The surface that this minibinder covered on the bacterial ferric uptake regulation protein was largely helical, with a stretch of strand alongside. It offered prolines and aromatic rings for nonpolar packing, interspersed with side chains of both charges.

Target sequence: MSTENLPAYQPHDHKHCISDALNEAQSLCQSRGVRLTPIREKVLELVWQNHQPIGAYDILAIIAKKEDRPAQPPTVYRALDFLQEQGLVHRIASINAFIGCPHPGEHHKGCFLICENCRTTVEIDQPEINQAIQACADSHQFSIKESAIELTGLCPNCREA

Starting binder, 91 residues: MKKYNYMLDASRNPEGNRVTVVGLLYDLENPSQKPLPLKYRAEMDEDGRFRDGGSIEVWDLRLFRQLTPEERREVLELFRRLAEEEVRKFQ

Co-folded model of the target and the binder:
Amino acid sequence: MSTENLPAYQPHDHKHCISDALNEAQSLCQSRGVRLTPIREKVLELVWQNHQPIGAYDILAIIAKKEDRPAQPPTVYRALDFLQEQGLVHRIASINAFIGCPHPGEHHKGCFLICENCRTTVEIDQPEINQAIQACADSHQFSIKESAIELTGLCPNCREA
Amino acid sequence: MKKYNYMLDASRNPEGNRVTVVGLLYDLENPSQKPLPLKYRAEMDEDGRFRDGGSIEVWDLRLFRQLTPEERREVLELFRRLAEEEVRKFQ
């Protein structure tokens, strides 16, 4: 599928994206026997505010502004750790930020396209890329435990500007 | 050695075989700077105990890399000591 057809690059009703993500997260946590606590759900909702990565510092600032009894900073970082472990968010290490996973039940290799202008970020899952990485690792007798590929450039909208 | 305030939060996973400690270290000599976020993870061994020597992950590499190599070692040693102390409470 072309990246031009992804919801992240198109105008859409983003409230629907948020509700779908929260519903899927509830279903996955229930099926896995783990709890999507109120703070975990709130953090996930904030990560899904748009298709741009959000940092933990920004999440803390939003919670502190909007909550009468805001969560302590380490509790928010633990919620992000939980969400990442469940595959509900991805960490973009180069900018220390998080993006929501649109398909948390699927196996992902973590290849991201990051627009350097608008920060819109999408995950791509291309078998050819995965196969090439694995072949390279095999030729060096290297056992891959985790991978993260971050590609920066211009999204379709910013290329046209 | 730089002086730090810190906040820690530790929890055991639902399966009970892992403890995660999150720490935020506040540099007292740079009070306007954001805190350095760190994560420590201890896994239960075959004997059902949490050993020292768990893994540490730095969550803000840009801030961490602003430290000198000696300061990096000192802050990691400080966090490791604090985190291992927290993990011992789960034995």
């Amino acid at each position: 599928m072309s990246t031009e057809n992804l919801p992240a690059y198109q105008p859409h009703d983003h409230k629907h994206c948020i509700s779908d993500a929260l519903n899927e997260a509830q279903s996955l946590c229930q099926s896995r026997g783990v709890r999507l606590t109120p703070i975990r759900e709130k953090v996930l909702e904030l990560v899904w505010q748009n298709h741009q990565p959000i940092g933990a510092y920004d999440i803390l600032a939003i919670i502190a502004k909007k909550e009468d009894r805001p969560a302590q900073p380490p509790t928010v970082y633990r919620a992000l750790d939980f969400l990442q472990e469940q595959g509900l968010v991805h960490r973009i290490a180069s900018i220390n930020a998080f993006i929501g996973c649109p398909h948390p039940g699927e196996h992902h290799k973590g290849c991201f396209l990051i627009c350097e202008n608008c920060r819109t970020t999408v995950e791509i899952d291309q078998p050819e890329i995965n196969q090439a990485i694995q072949a390279c690792a095999d030729s060096h007798q290297f056992s891959i435990k985790e991978s993260a590929i971050e590609l920066t450039g211009l999204c379709p909208n910013c290329r046209e500007a | 050695m730089k002086k730090y305030n810190y906040m820690l939060d530790a929890s055991r996973n639902p399966e009970g075989n892992r403890v995660t400690v999150v720490g935020l270290l506040y540099d007292l000599e740079n009070p306007s700077q954001k805190p350095l976020p760190l994560k420590y993870r201890a896994e239960m061994d075959e004997d059902g105990r949490f050993r020292d020597g768990g893994s540490i992950e730095v969550w803000d590499l840009r801030l961490f890399r602003q430290l000198t190599p000696e300061e990096r070692r000192e802050v990691l040693e400080l966090f490791r000591r604090l985190a291992e102390e927290e993990v011992r409470k789960f034995q």

At the outset, the binder laid its strands across the target helix running from Pro73 to Glu85, while a binder loop reached target Tyr57, Asn96 and Phe98. All structures and outcomes described here were computed, and none was confirmed by experiment. Each variant was compared with its parent, the best design up to that point.

## Phe90Tyr

Phe90, in the binder's second helix, had no consistent contact with the target. Replacing it with tyrosine reduced predicted binding, and the variant could not be placed on the target with confidence. The contacts did not explain why an added hydroxyl mattered here.

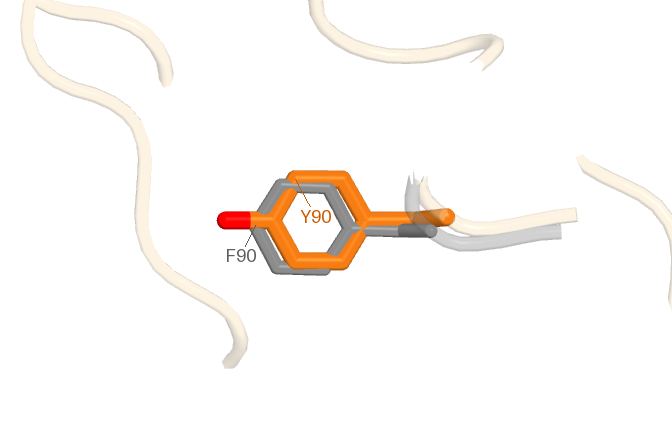
Phe90Tyr, with the old side chain in gray and the new in orange; target residues, blue in other close-ups, are too distant to appear. Only one of the repeated predictions is pictured each time, with dashes for its possible hydrogen bonds; only those that persist from model to model count as bonds in the text.

## Asp60Pro

The binder's loop residue Asp60 lay against target Tyr57 and Asn96 and formed a hydrogen bond with the tyrosine. With proline there, the design was a far poorer predicted binder, and its position on the target became uncertain. Proline cannot make that side-chain hydrogen bond, and its ring may also have distorted the loop.

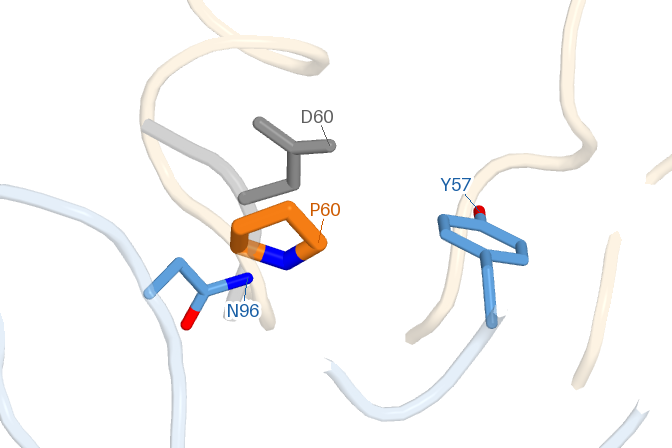
Asp60Pro beside target Tyr57 and Asn96.

## Asp9Thr

On the binder's first strand, Asp9 touched target Pro74 and Arg78, with a hydrogen bond to Thr75 and a salt bridge to Arg78. Threonine was predicted to impair binding. It preserved the packing but neither polar interaction, suggesting that the carboxylate contributed more than bulk.

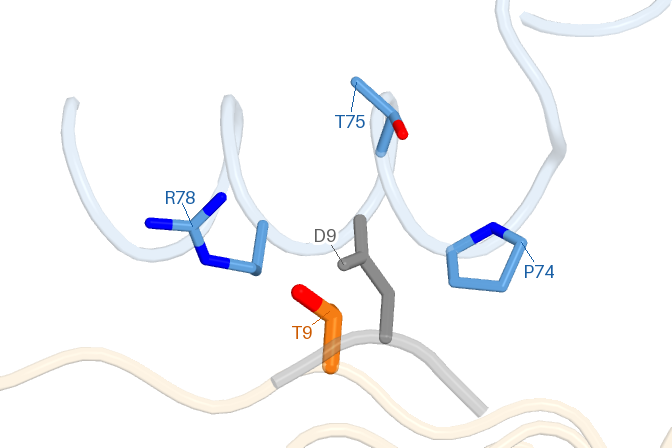
Asp9Thr with target Pro74, Thr75 and Arg78.

## Asn13Glu

Asn13 occupied a binder loop and made no lasting target contact. Mutation to glutamate left predicted binding essentially unchanged, and the parent was retained. Glu13 did form a salt bridge with target Arg40, but ion pairs at the rim of an interface often gain little over the same charges solvated by water.

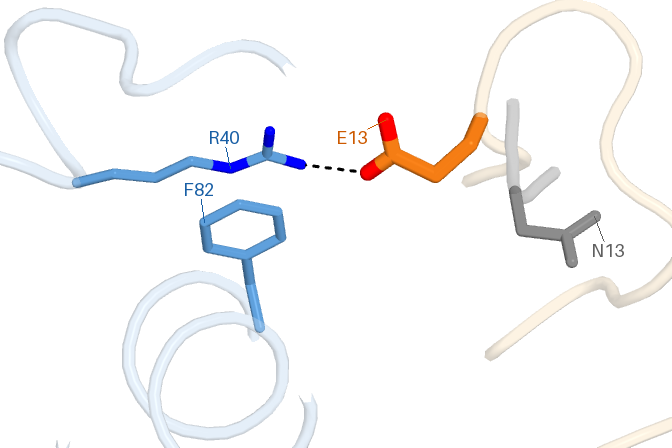
Asn13Glu near target Arg40 and Phe82.

## Arg62Gln

Arg62, in the binder's first helix, hydrogen-bonded to the backbone of target Ser94. Predicted binding was about the same with glutamine, which was not adopted. Gln62 made the same bond, so a neutral donor apparently served as well as a charged one.

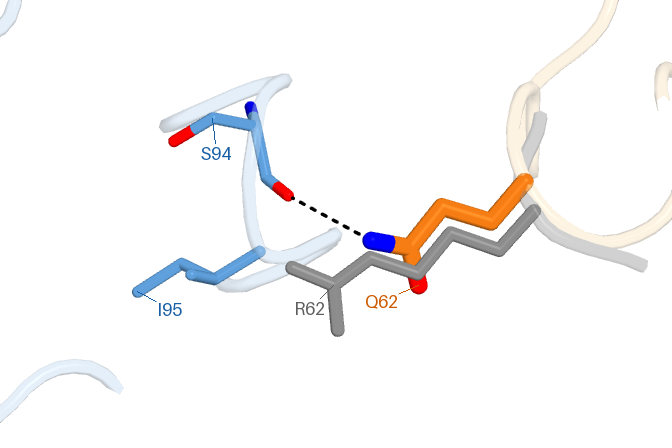
Arg62Gln alongside target Ser94 and Ile95.

## Val22Ile

Val22 projected from the binder's second strand onto target Pro74, Tyr77 and Arg78. Isoleucine improved predicted binding, and this variant became the parent. Ile22 touched target Tyr77 and Arg78 but not Pro74, while binder Met7 lost contact with target Gln72. The extra carbon may have filled the space against the helix more snugly while preserving the β-branching that suits a strand.

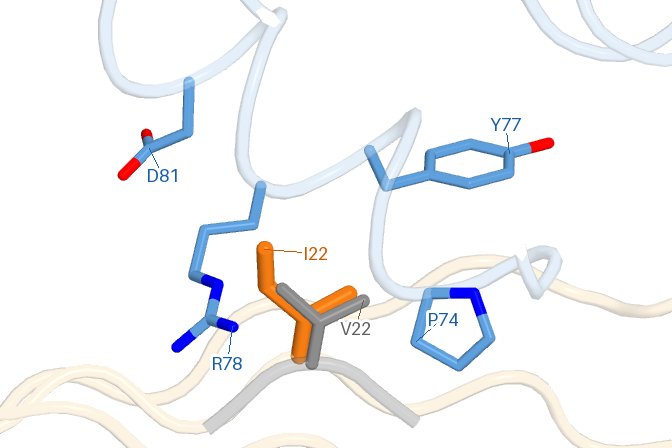
Val22Ile among target Pro74, Tyr77, Arg78 and Asp81.

## Lys34Leu

In a binder loop, Lys34 rested against target Tyr57. Leucine made no appreciable difference to predicted binding, so lysine stayed. Leu34 met the same ring, implying that the contact relied on hydrocarbon, which either side chain could supply.

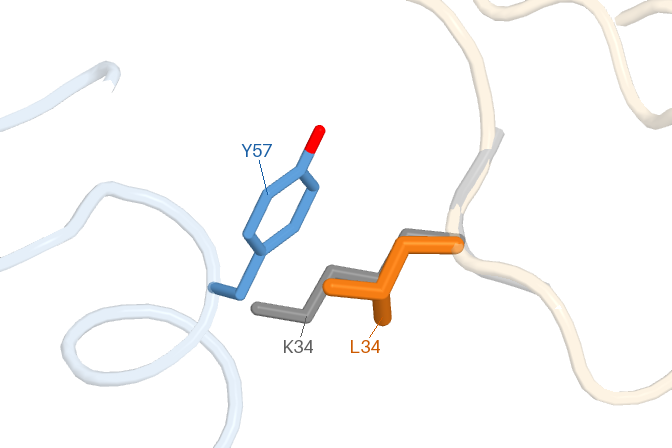
Lys34Leu next to target Tyr57.

## Asp9Tyr

Binder Asp9 still contacted target Pro74 and paired its charge with Arg78. When it became tyrosine, predicted binding was far weaker, and no reliable arrangement of the complex emerged. Like threonine, tyrosine removed the negative charge; its large ring probably added crowding against the target helix.

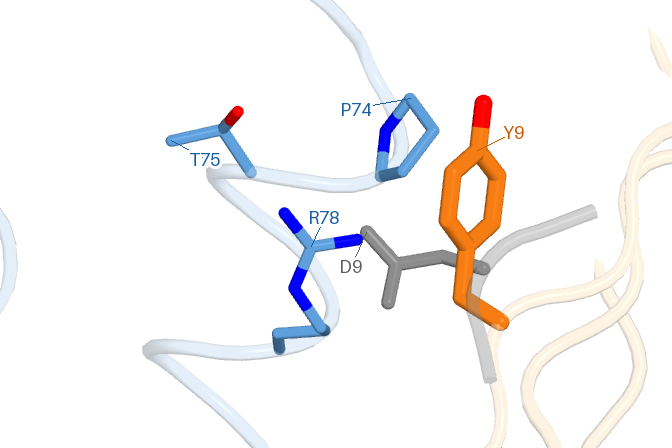
Asp9Tyr with target Pro74, Thr75 and Arg78.

## Glu57Met

Glu57, on the binder's fourth strand, formed a salt bridge with target Arg91. The methionine variant was a poorer predicted binder. Met57 only grazed the arginine, suggesting that similar length could not substitute for complementary charge.

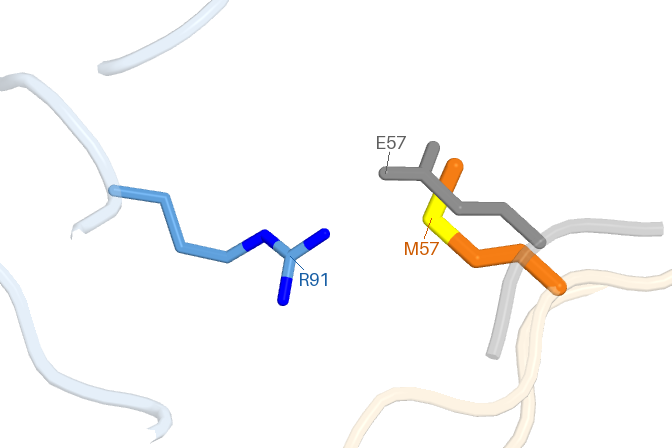
Glu57Met opposite target Arg91.

## Thr20Ser

Thr20, on the binder's second strand, made only marginal contact with target Asp81. Serine was predicted to improve binding and was carried forward with Ile22. Ser20 hydrogen-bonded to target Arg78 through both backbone and side chain. Binder Asp9 gained a backbone hydrogen bond to the same arginine, and binder Lys39 settled against target Asp81, which lost its salt bridge to binder Arg41. Removing a methyl group may have let the sheet seat more comfortably on the helix.

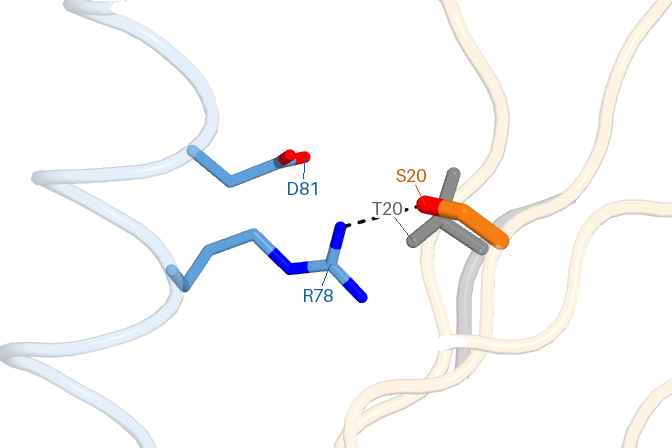
Thr20Ser beside target Arg78 and Asp81.

## Arg12Ile

Arg12, on the binder's first strand, had no persistent partner on the target. Predicted binding was stronger with isoleucine, which joined Ser20 and Ile22 in the parent. Ile12 had no persistent partner either, but contacts changed elsewhere. Binder Pro14 met target Val34, binder Arg18 hydrogen-bonded to the backbone of target Glu85, and binder Ser20 exchanged its bonds to target Arg78 for hydrogen bonding to Asp81. The backbone bond from binder Asp9 to target Arg78 disappeared. The benefit was presumably indirect, perhaps arising from isoleucine's preference for strands.

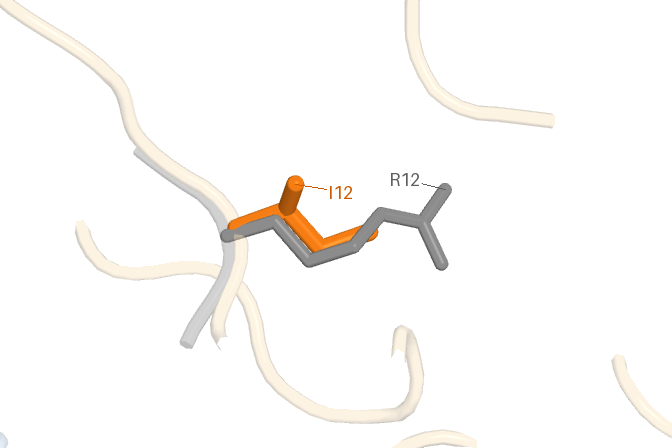
Arg12Ile, with the earlier binder superimposed on the new pose and no target residue near enough to show.

## Arg41Gln

On the binder's third strand, Arg41 now formed a salt bridge with target Glu85. Glutamine reduced predicted binding. It found no stable contact, and the binder shifted: Arg18 lost its bond to the backbone of target Glu85, and binder Ser20 left target Asp81 and Glu85 for Arg78. The positive charge may have helped hold the sheet over the acidic end of the helix.

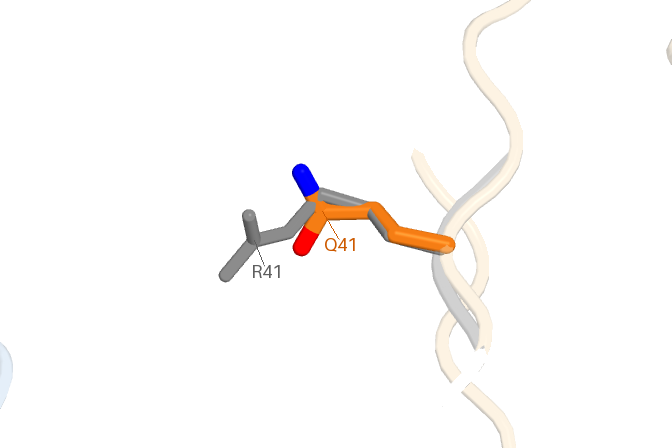
Arg41Gln, with the parent overlaid on the variant's pose and no target residue within drawing range.

## Arg18Tyr

Arg18, on the binder's second strand, engaged target Glu85 through a salt bridge and a hydrogen bond to its backbone. Tyrosine was predicted to impair binding severely. Tyr18 could still hydrogen-bond to the glutamate, but the ion pair was gone and the binder moved, separating its Pro14 from target Val34 and breaking its Ser20 bond to target Asp81. As at binder position 41, charge seemed important for alignment.

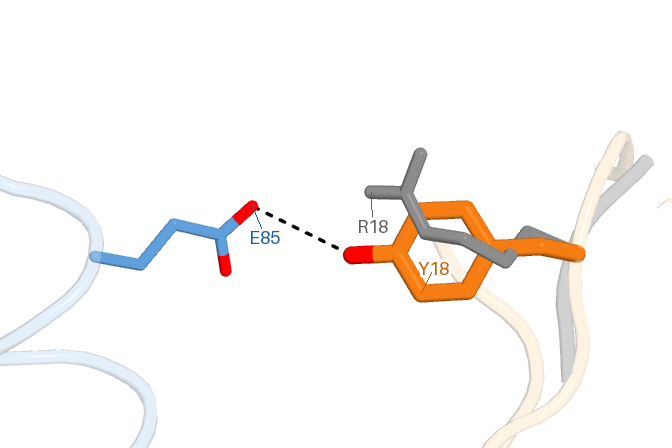
Arg18Tyr and target Glu85, with the parent overlaid on the variant's pose.

## Ser20Phe

Binder Ser20 hydrogen-bonded to target Asp81 and lay against Glu85. Phenylalanine greatly reduced predicted binding, leaving no dependable model of the complex. Together with the advantage of serine over threonine, this suggested a tight, polar site with little room for a ring.

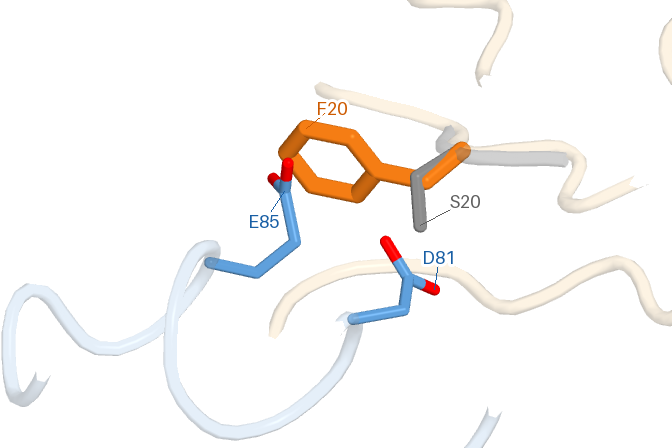
Ser20Phe superimposed on the parent's pose, with target Asp81 and Glu85.

## Trp59Tyr

From a binder loop, Trp59 spanned target Tyr77, Leu80, Asp81, Arg91 and Phe98. The tyrosine variant was a much poorer predicted binder and could not be positioned reliably. Although aromatic, tyrosine was probably too small to cover this patch between helix and strands as the indole had.

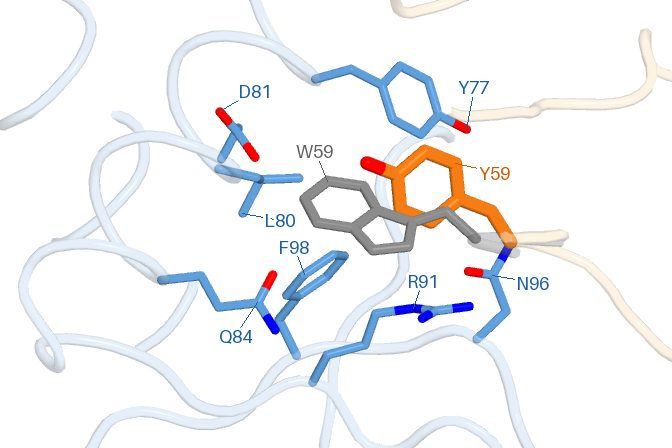
Trp59Tyr amid target Tyr77, Leu80, Asp81, Arg91 and Phe98.

## The design and its target

The best design combined Val22Ile, Thr20Ser and Arg12Ile. It was a far better predicted binder than the starting protein, and its interface was modelled with confidence.

Final sequence: MKKYNYMLDASINPEGNRVSVIGLLYDLENPSQKPLPLKYRAEMDEDGRFRDGGSIEVWDLRLFRQLTPEERREVLELFRRLAEEEVRKFQ

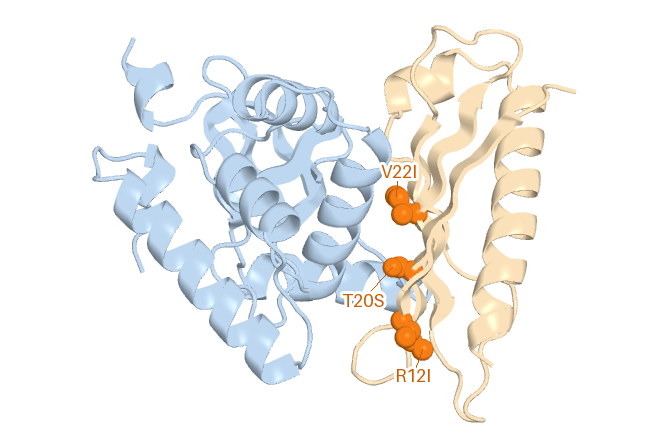
The final complex, with the target in pale blue, the binder in pale orange and the mutated side chains Ile12, Ser20 and Ile22 as orange spheres.

The predictions favored a binder with a nonpolar center: tryptophan at position 59 over target Tyr77, Leu80 and Phe98, and isoleucine at 22 against the helix, with a small serine nearby at 20. Around this center they favored complementary charges, namely aspartate at 9 for target Arg78, glutamate at 57 for target Arg91, and arginines at 18 and 41 for target Glu85. Aspartate at binder position 60, finally hydrogen-bonded to target Asn96, was preferred to proline. Isoleucine at 12 and phenylalanine at 90 were favored without steady target contact, whereas binder positions 13, 34 and 62 tolerated the substitutions tried. The changes to avoid, by these predictions, were neutralizing the paired charges, placing aromatic bulk at 9 or 20, shrinking the ring at 59 and putting proline at 60.